The target was the damage-inducible protein DinB from Acidobacteriota, or possibly one domain of it. Its binding site combined helices bearing aromatic residues and histidines, a largely hydrophobic stretch of strands, and nearby loops. The binder was a nanobody.

Target sequence: MRIADTLLPEWDHELAVTRRVVERIPDEKLDWKPHEKSWTLRQLATHLVGIPGWMPMIIEKDRADLAAGDANAISSPAESRAELVRRFGEYAAAARTALAGADNATLLAPWSLRNGATTFFTMPRAGVLRGFIFSHMIHHRAQLAVYLRLLDVPVPSIYGPSADESGS

Starting nanobody: QVQLQESGGGLVQAGGSLRLSCKASGILDSIIFMTWYRQAPGKERELVALIFDSGGTRTVDSVKGRFTISRDNVQNTVYLEMNNLKPEDTAVYYCNALRFLLGEQYWGQGTQVTVSS

Predicted complex (target, then binder):
């Protein structure tokens, strides 16, 4: 059994849920933040949407090199909800293609984060995907749902109904 | 968004010790490791040591056994304990923070370490 075949249903579900939360972002509140020590809505949403954008680089290359600029486009601040939704769709689709094509040998092989000659870490791709992509996206999506609640925006169902939405 | 302030540098005789500090402030979400670099006059900036949020560390061979990196998560401060200092350790020492999935790096202004023979 391919590891990717066990991950794809989870990916499809989590991305669909995340898209619904991103679609609720109010453009007029992008510079709002709940606390001085918190990200603005723009910053949180830009980060959340960018997480799947890493997946092709993690799966299809044996490293990312920060000195070569490998992450620069993903982190640019988004200007609107429409831009966030568009980026998320593009990143999610490219990520799904990369994941669907990954065999077990690829996912169990090492992947490295580098800055020029400096290697920060090396670990199996499957561990990078679990910790830095799947779990990390769910973590920040939960933060975004709280931001929406604080802004009086209806919160979608996530793993069941919310106060604003039945879970169908 | 992240500010890094190094301190603890100075002039020390060979064989001596110093403890460098790097205090981080601002929005620290998703910074999963911090790094000490150094740059000697006329040389390229080089990695010295790094520490993960989970406590794992890595130190380059040239300072292994002499330098130790550690972290105080309550004070958001990373330390570099430097022992048995040698003249070749003379450099400006820089703190760096990396927000991994954003590819964002932040640098301090540096602190001078001078080791006299």
């Amino acid at each position: 059994m391919r590891i990717a075949d066990t991950l794809l249903p989870e990916w499809d579900h989590e991305l669909a849920v995340t898209r619904r939360v991103v679609e609720r972002i109010p453009d007029e509140k992008l510079d709002w933040k709940p606390h001085e020590k918190s990200w603005t809505l723009r910053q949180l949403a830009t980060h959340l949407v960018g997480i799947p954008g890493w997946m092709p680089m993690i799966i299809e290359k044996d490293r990312a090199d920060l000195a070569a600029g490998d992450a620069n486009a993903i982190s640019s601040p988004a200007e609107s909800r429409a831009e966030l939704v568009r980026r998320f769709g593009e990143y999610a689709a490219a990520a799904r293609t990369a994941l669907a094509g990954a065999d077990n040998a690829t996912l169990l092989a090492p992947w490295s984060l580098r800055n020029g000659a400096t290697t920060f870490f090396t670990m199996p791709r499957a561990g990078v995907l679990r910790g830095f992509i799947f779990s990390h996206m769910i973590h920040h999506r939960a933060q975004l749902a709280v931001y929406l609640r604080l802004l009086d925006v209806p919160v979608p169902s996530i793993y069941g109904p919310s106060a604003d939405e039945s879970g169908s | 968004q992240v500010q890094l302030q190094e301190s603890g540098g100075g002039l020390v005789q060979a064989g001596g010790s110093l403890r460098l500090s790097c205090k981080a402030s601002g929005i620290l979400d998703s910074i999963i490791f911090m790094t000490w670099y150094r740059q000697a006059p006329g040389k390229e900036r080089e990695l010295v040591a790094l520490i993960f949020d989970s406590g794992g560390t890595r130190t380059v061979d040239s300072v292994k056994g002499r330098f130790t990196i550690s972290r105080d998560n309550v004070q958001n401060t990373v330390y570099l304990e430097m022992n048995n200092l040698k003249p070749e350790d003379t450099a400006v020492y820089y703190c760096n923070a990396l927000r991994f999935l954003l590819g964002e790096q932040y640098w301090g202004q540096g602190t001078q370490v001078t080791v006299s023979s």

Numbering runs sequentially along each chain and follows no antibody scheme. At the start, the binder's CDR1 loop lay against target Trp39, Phe132 and His140, while CDR2 met the strand around Phe120. CDR3 reached across target His47, Trp54 and Phe121. Each variant was made from the best design so far, called the template.

All structures and binding effects described here were computed, and however plausible, none was measured.

## Variant 1: positions 30 and 54

For this binder, changing serine 30 to glutamate and serine 54 to tyrosine was predicted to help binding. In CDR1, Ser30 had hydrogen-bonded to target His140. Glu30 kept that bond, added one to His136 and packed against Trp39 and His140. Position 54, in CDR2, made no steady contact before or after.

Glutamate reaches farther than serine, and its carboxylate can bridge neighbouring histidines. That made it the likelier contributor, although the changes were not separated. Both entered the template.

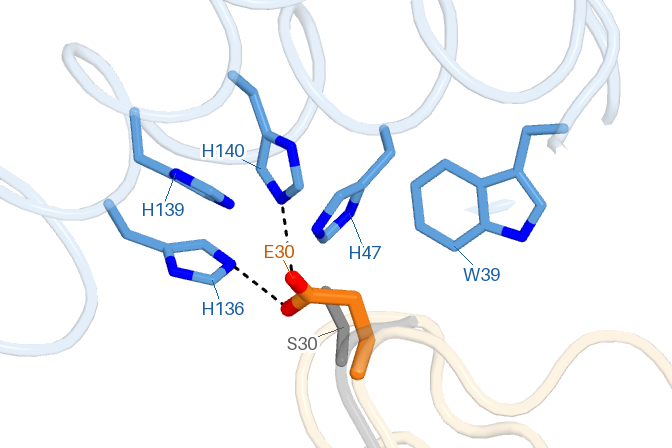
Serine 30 to glutamate beside target Trp39, His136 and His140, with the old side chain in gray, the new one in orange and target residues in blue. The close-ups each come from a single predicted structure, whose polar contacts are dashed; the text follows the consensus of the predictions, so the two can differ.

## Variant 2: positions 102 and 103

Our model suggested that changing leucine 102 to valine and glycine 103 to histidine hindered recognition of the target. In CDR3, the shorter Val102 still touched target His47 and kept a backbone hydrogen bond to Ser75, but no longer reached Trp39. Where Gly103 had only grazed the target, His103 rested against Leu66 and hydrogen-bonded to Asn72. Binder Gln105 lost its bond to target Asn115.

The new contacts apparently did not repay the lost packing or the loss of glycine's backbone freedom. The template was kept.

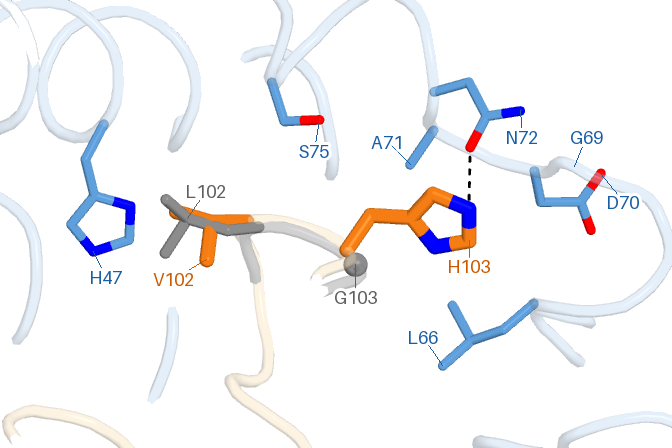
Leucine 102 to valine and glycine 103 to histidine, with target His47, Leu66, Asn72 and Ser75.

## Variant 3: position 102

With leucine 102 changed to isoleucine, the binder was predicted to hold the target about as firmly. Ile102 preserved the packing against target Trp39 and His47 and the backbone bond to Ser75, as might be expected of an equally large hydrophobic residue. The bond from binder Gln105 to target Asn115 disappeared again, suggesting that it was worth little. Leu102 stayed.

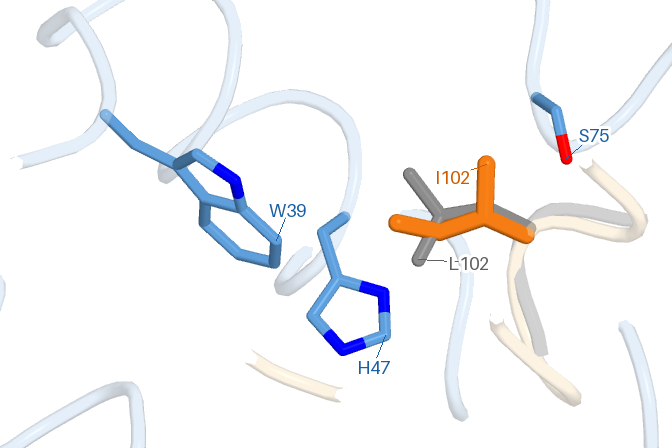
Leucine 102 to isoleucine, with target Trp39, His47 and Ser75.

## Variant 4: positions 27 and 103

Changing isoleucine 27 to aspartate and glycine 103 to histidine greatly hindered predicted binding. Ile27, in CDR1, had leaned on target Lys37 and Trp39, while Gly103 had brushed Leu66, Ala71 and Ser75. The variant could not be placed reliably on the target, so its contacts were unknown.

Replacing a hydrophobic contact with a short, charged group may have been costly, but His103 had now appeared in two unfavorable variants and could have shared the blame. Neither change was kept.

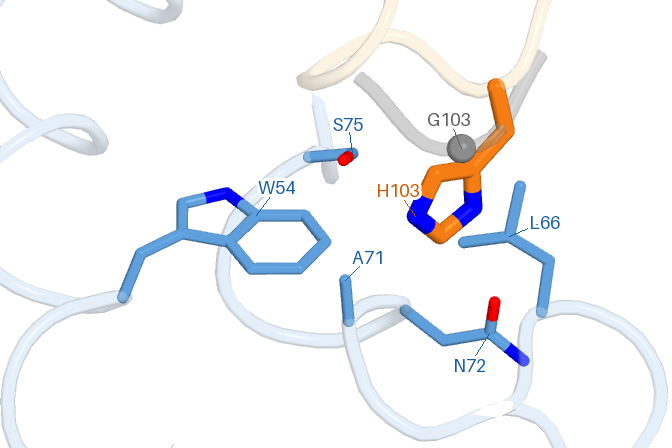
Glycine 103 to histidine, with target Trp54, Leu66, Ala71, Asn72 and Ser75.

## Variant 5: position 105

Our model suggested that changing glutamine 105 to phenylalanine enhanced recognition of the target. This CDR3 residue exchanged its hydrogen bond to target Asn115 for packing against Leu66, Asn115 and Phe120. The whole binder shifted, bringing its Phe33 onto target Phe132 and its framework Tyr37 onto Thr118, with a hydrogen bond to the Thr119 backbone. Binder Ile27 left Lys37 and Trp39, and Glu30 stopped packing against His140.

Covering hydrophobic surface with a ring was probably worth more than a polar bond that water could replace. Phe105 joined the template.

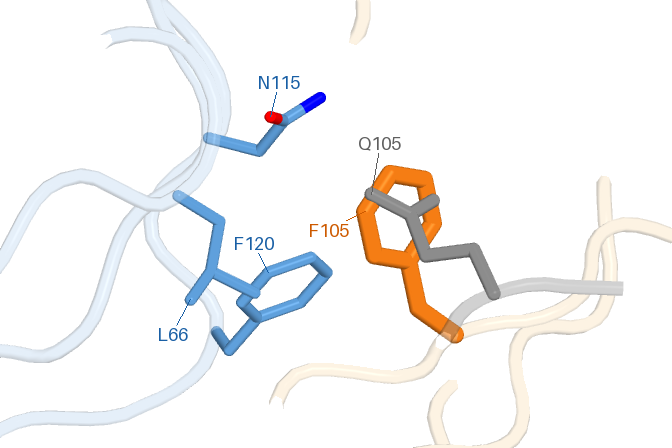
Glutamine 105 to phenylalanine, with target Leu66, Asn115 and Phe120.

## Variant 6: positions 96 and 100

With asparagine 96 changed to aspartate and phenylalanine 100 to glycine, the modelled binder held the target far less firmly. In CDR3, Asn96 had touched target Phe120, and Phe100 had filled a pocket lined by Trp54, Trp111, Leu113, Phe121, Val128 and Phe132. No dependable arrangement emerged for the variant.

Glycine presumably left the pocket empty, while aspartate would have put a charge against a nonpolar ring. Both changes were dropped.

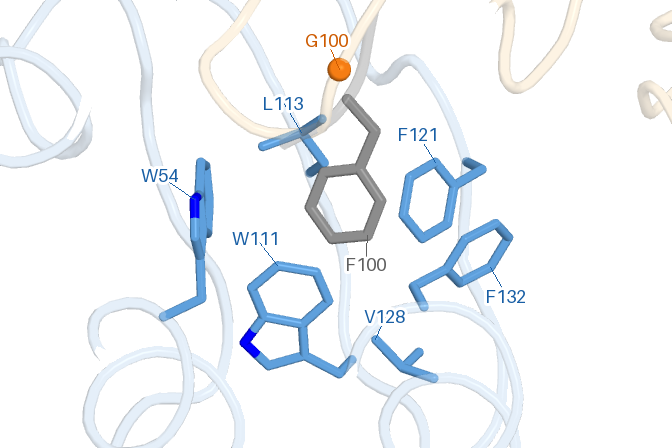
Phenylalanine 100 to glycine, overlaid on the template's pose, with target Trp54, Trp111, Phe121 and Phe132.

## Variant 7: position 100

For this binder, changing phenylalanine 100 to leucine was predicted to hinder binding severely. Phe100 had sat among target Trp54, Trp111, Phe121 and Phe132, and with leucine the binder found no convincing placement. Hydrophobicity alone thus seemed insufficient: this aromatic pocket probably needed the size and flat shape of a ring. Phe100 was retained.

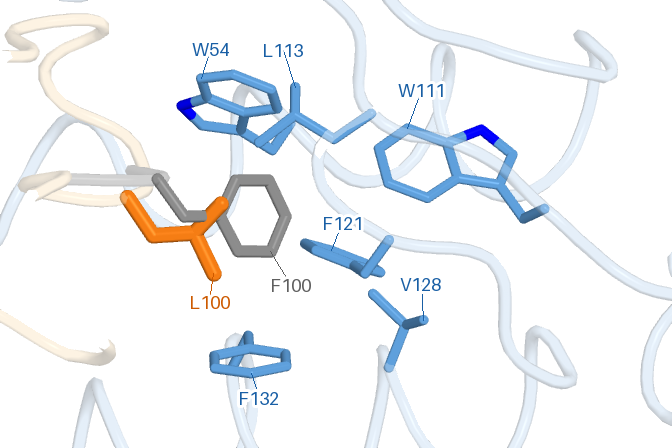
Phenylalanine 100 to leucine, with target Trp54, Trp111, Leu113, Phe121, Val128 and Phe132.

## Variant 8: position 101

Our model suggested that changing leucine 101 to phenylalanine strongly hindered recognition. Like leucine, the new CDR3 side chain contacted target His47, Trp54, Phe132 and His136, but the backbone hydrogen bond to Trp54 was gone. Binder Leu98 lost target Leu113 and Phe121, and Phe33 exchanged Phe132 for Phe120, although Glu30 gained packing against His136 and His140.

The larger ring may have pushed the loop out of its seat. The template kept Leu101.

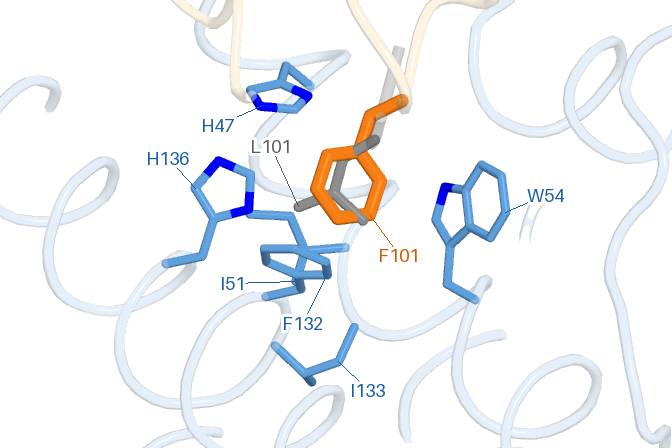
Leucine 101 to phenylalanine, with target His47, Trp54, Phe132 and His136.

## Variant 9: position 58

With arginine 58 changed to methionine, the binder was expected to hold the target less firmly. In the template, this CDR2 arginine only skimmed target Thr122, and methionine made no lasting contact. Farther away, binder Leu101 and Leu102 lost their backbone bonds to target Trp54 and Ser75. The local contacts did not explain the result, which may have been indirect. Arg58 stayed.

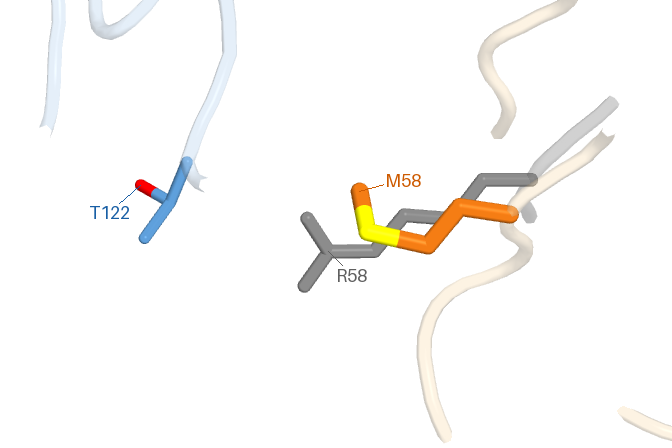
Arginine 58 to methionine, with target Thr122.

## Variant 10: position 102

Changing leucine 102 to arginine sharply hindered computed binding. Leucine had lain against target Trp39 and His47, with a backbone bond to Ser75, whereas the arginine variant had no trustworthy bound structure. Since isoleucine had been tolerated, this spot appeared to suit a compact nonpolar group better than a long, charged one. The template was unchanged.

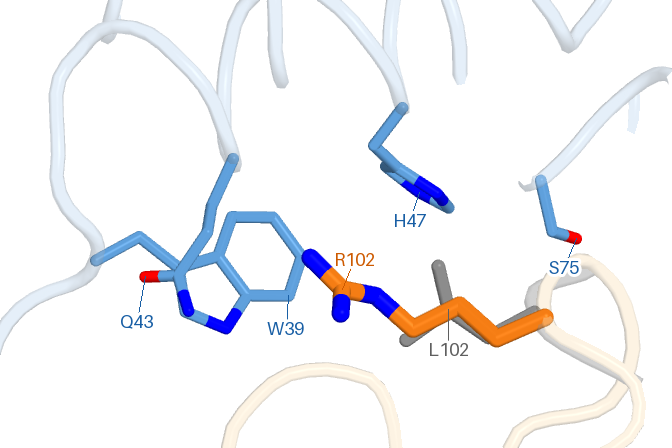
Leucine 102 to arginine, with target Trp39, Gln43, His47 and Ser75.

## Variant 11: positions 33 and 96

In our model, changing phenylalanine 33 to histidine and asparagine 96 to isoleucine greatly impaired recognition. Phe33, in CDR1, had nestled against target Phe121, Met123 and Phe132, and Asn96 against Phe120. The variant's position on the target was too uncertain to read contacts from.

Histidine may have been too polar for that patch, or branched isoleucine may have distorted the base of CDR3. Neither was carried forward.

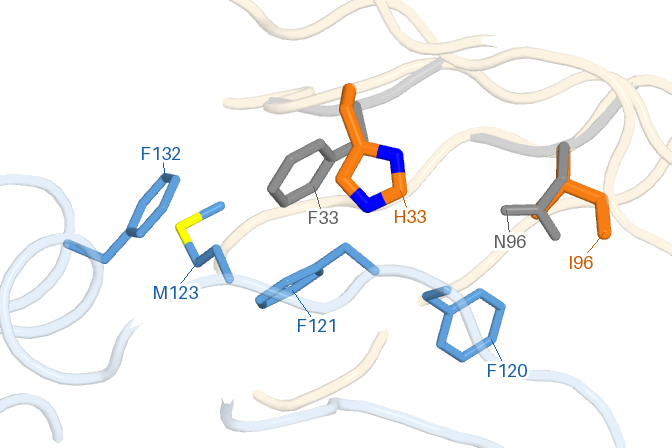
Phenylalanine 33 to histidine and asparagine 96 to isoleucine, overlaid on the template's pose, with target Phe120, Phe121, Met123 and Phe132.

## Variant 12: position 32

With isoleucine 32 changed to glutamate, the binder was predicted to hold the target much more firmly. Both side chains at this CDR1 position rested on target Phe132, and binder Leu102 lost its backbone bond to Ser75, so the contacts did not account for the gain.

Possibly glutamate's methylene groups preserved the packing while its charge suited nearby target His136, though no such bond was seen. Glu32 entered the template.

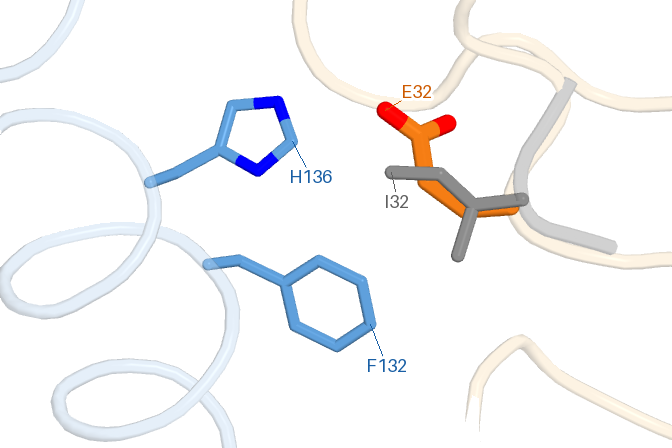
Isoleucine 32 to glutamate, with target Phe132 and His136.

## Variant 13: position 99

For this binder, changing arginine 99 to phenylalanine hindered predicted binding. In CDR3, neither side chain touched the target consistently. However, binder Glu30 moved its hydrogen bonds from target His136 and His140 to His139 and Gln143, hinting that Arg99 helped position CDR1 indirectly. The arginine was kept.

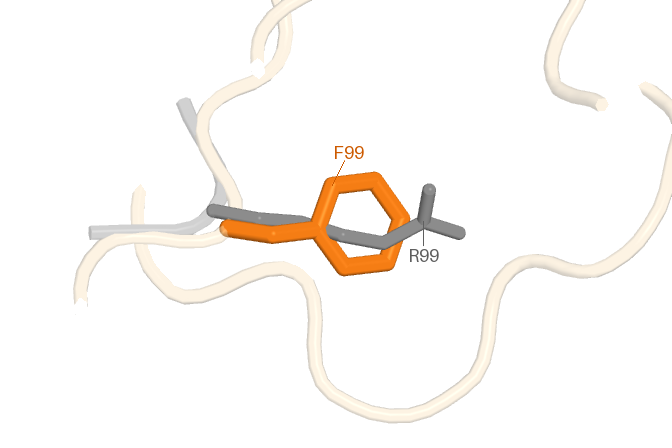
Arginine 99 to phenylalanine, with no target residue near enough to draw.

## Variant 14: position 30

Our model suggested that changing glutamate 30 to glycine severely hindered recognition. Gly30 made only glancing contact with target Trp39, and the hydrogen bonds to His136 and His140 vanished. New contacts from binder Glu32, Leu101 and Leu102 to target His136, Ile51 and Ser75, respectively, did not compensate.

This single change supported the value of glutamate beside the histidines, although glycine may also have loosened the loop. Glu30 stayed.

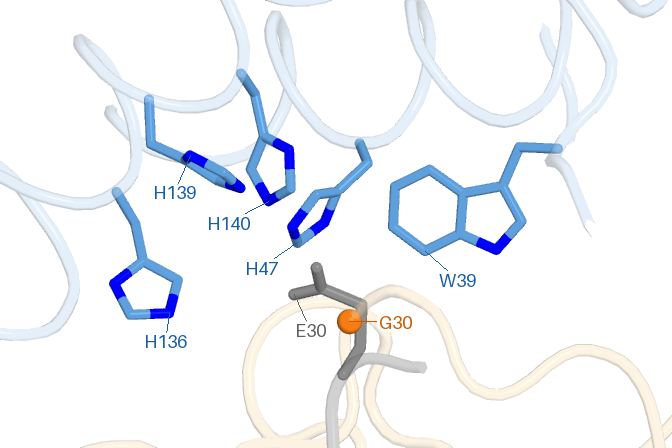
Glutamate 30 to glycine, with target Trp39, His136 and His140.

## Variant 15: positions 52 and 55

With phenylalanine 52 changed to asparagine and glycine 55 to methionine, the modelled binder held the target more firmly. Neither CDR2 position had made steady contact in the template. Now Met55 settled against target Met123, and Asn52 lightly touched Phe132. Binder Tyr54 reached target Gly131 and Leu102 regained its bond to Ser75, while Phe33 gave up Met123.

Flexible, nonpolar methionine plausibly extended the hydrophobic interface, but the credit belonged to the pair. Both were adopted.

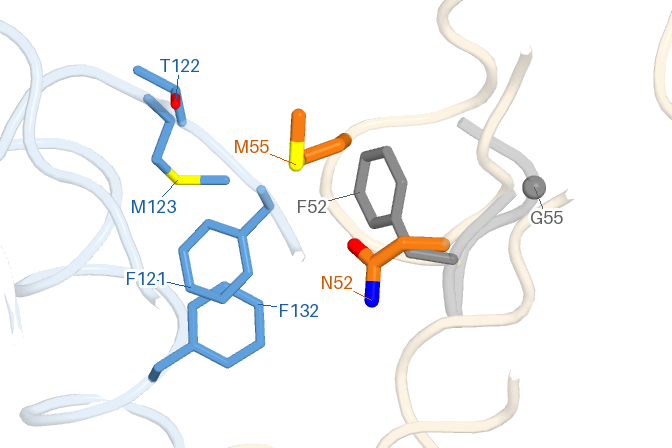
Phenylalanine 52 to asparagine and glycine 55 to methionine, with the old binder overlaid on the new pose, beside target Phe121, Met123 and Phe132.

## Variant 16: positions 35 and 102

Changing threonine 35 to isoleucine and leucine 102 to valine was predicted to be roughly binding-neutral. In CDR1, Ile35 packed against target Phe120, which threonine had scarcely reached. Val102 this time retained Trp39 as well as His47 and the bond to Ser75, but binder Leu101 lost target His47. Small gains and losses may have cancelled, and the template stood.

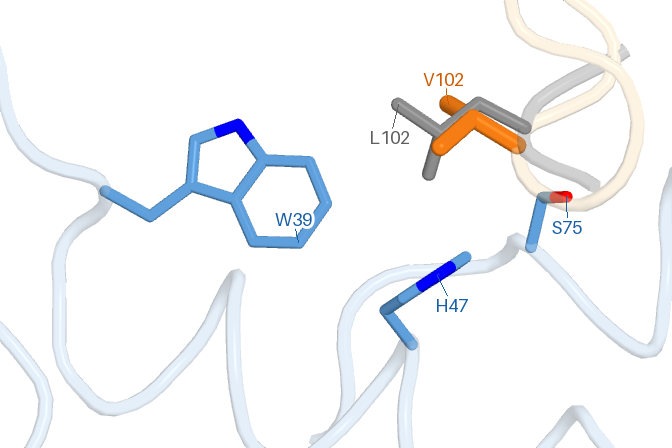
Leucine 102 to valine, with target Trp39, His47 and Ser75.

## The resulting design

The best design was variant 15, predicted to bind far better than the starting nanobody. It carried Glu30, Glu32, Asn52, Tyr54, Met55 and Phe105.

Final nanobody: QVQLQESGGGLVQAGGSLRLSCKASGILDEIEFMTWYRQAPGKERELVALINDYMGTRTVDSVKGRFTISRDNVQNTVYLEMNNLKPEDTAVYYCNALRFLLGEFYWGQGTQVTVSS

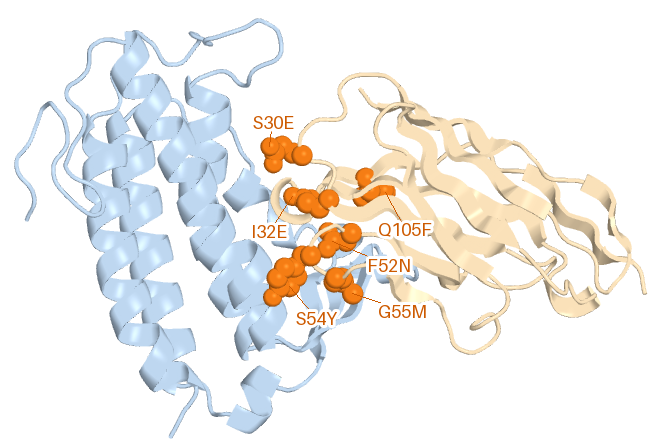
The final complex, with the target in pale blue, the binder in pale orange and side chains that differ from the start as orange spheres.

Against this target, the predictions favored a closely fitted hydrophobic CDR3. That meant an aromatic ring at binder position 100, leucine at 101, leucine or a similar aliphatic residue at 102, and phenylalanine at 105 to cover target Leu66 and Phe120. Binder Phe33, Tyr37 and Leu98 added packing along the strands, and Met55 with Asn52 improved the CDR2 edge.

In CDR1, they favored glutamate at 30 and 32, near target Trp39, Phe132 and the histidines. The reasons were less certain, since Glu32 gained no contact and Glu30's hydrogen bonds were not evident in the final model.

The predictions argued against shrinking binder residue 100, enlarging 101, putting arginine at 102 or removing the side chain at 30. They also disfavored hydrophobic replacements for Arg58 and Arg99, despite how little those residues touched the target. Asp27, His33, Asp96, Ile96 and His103 appeared only in unfavorable pairs, so they called for caution without being individually ruled out.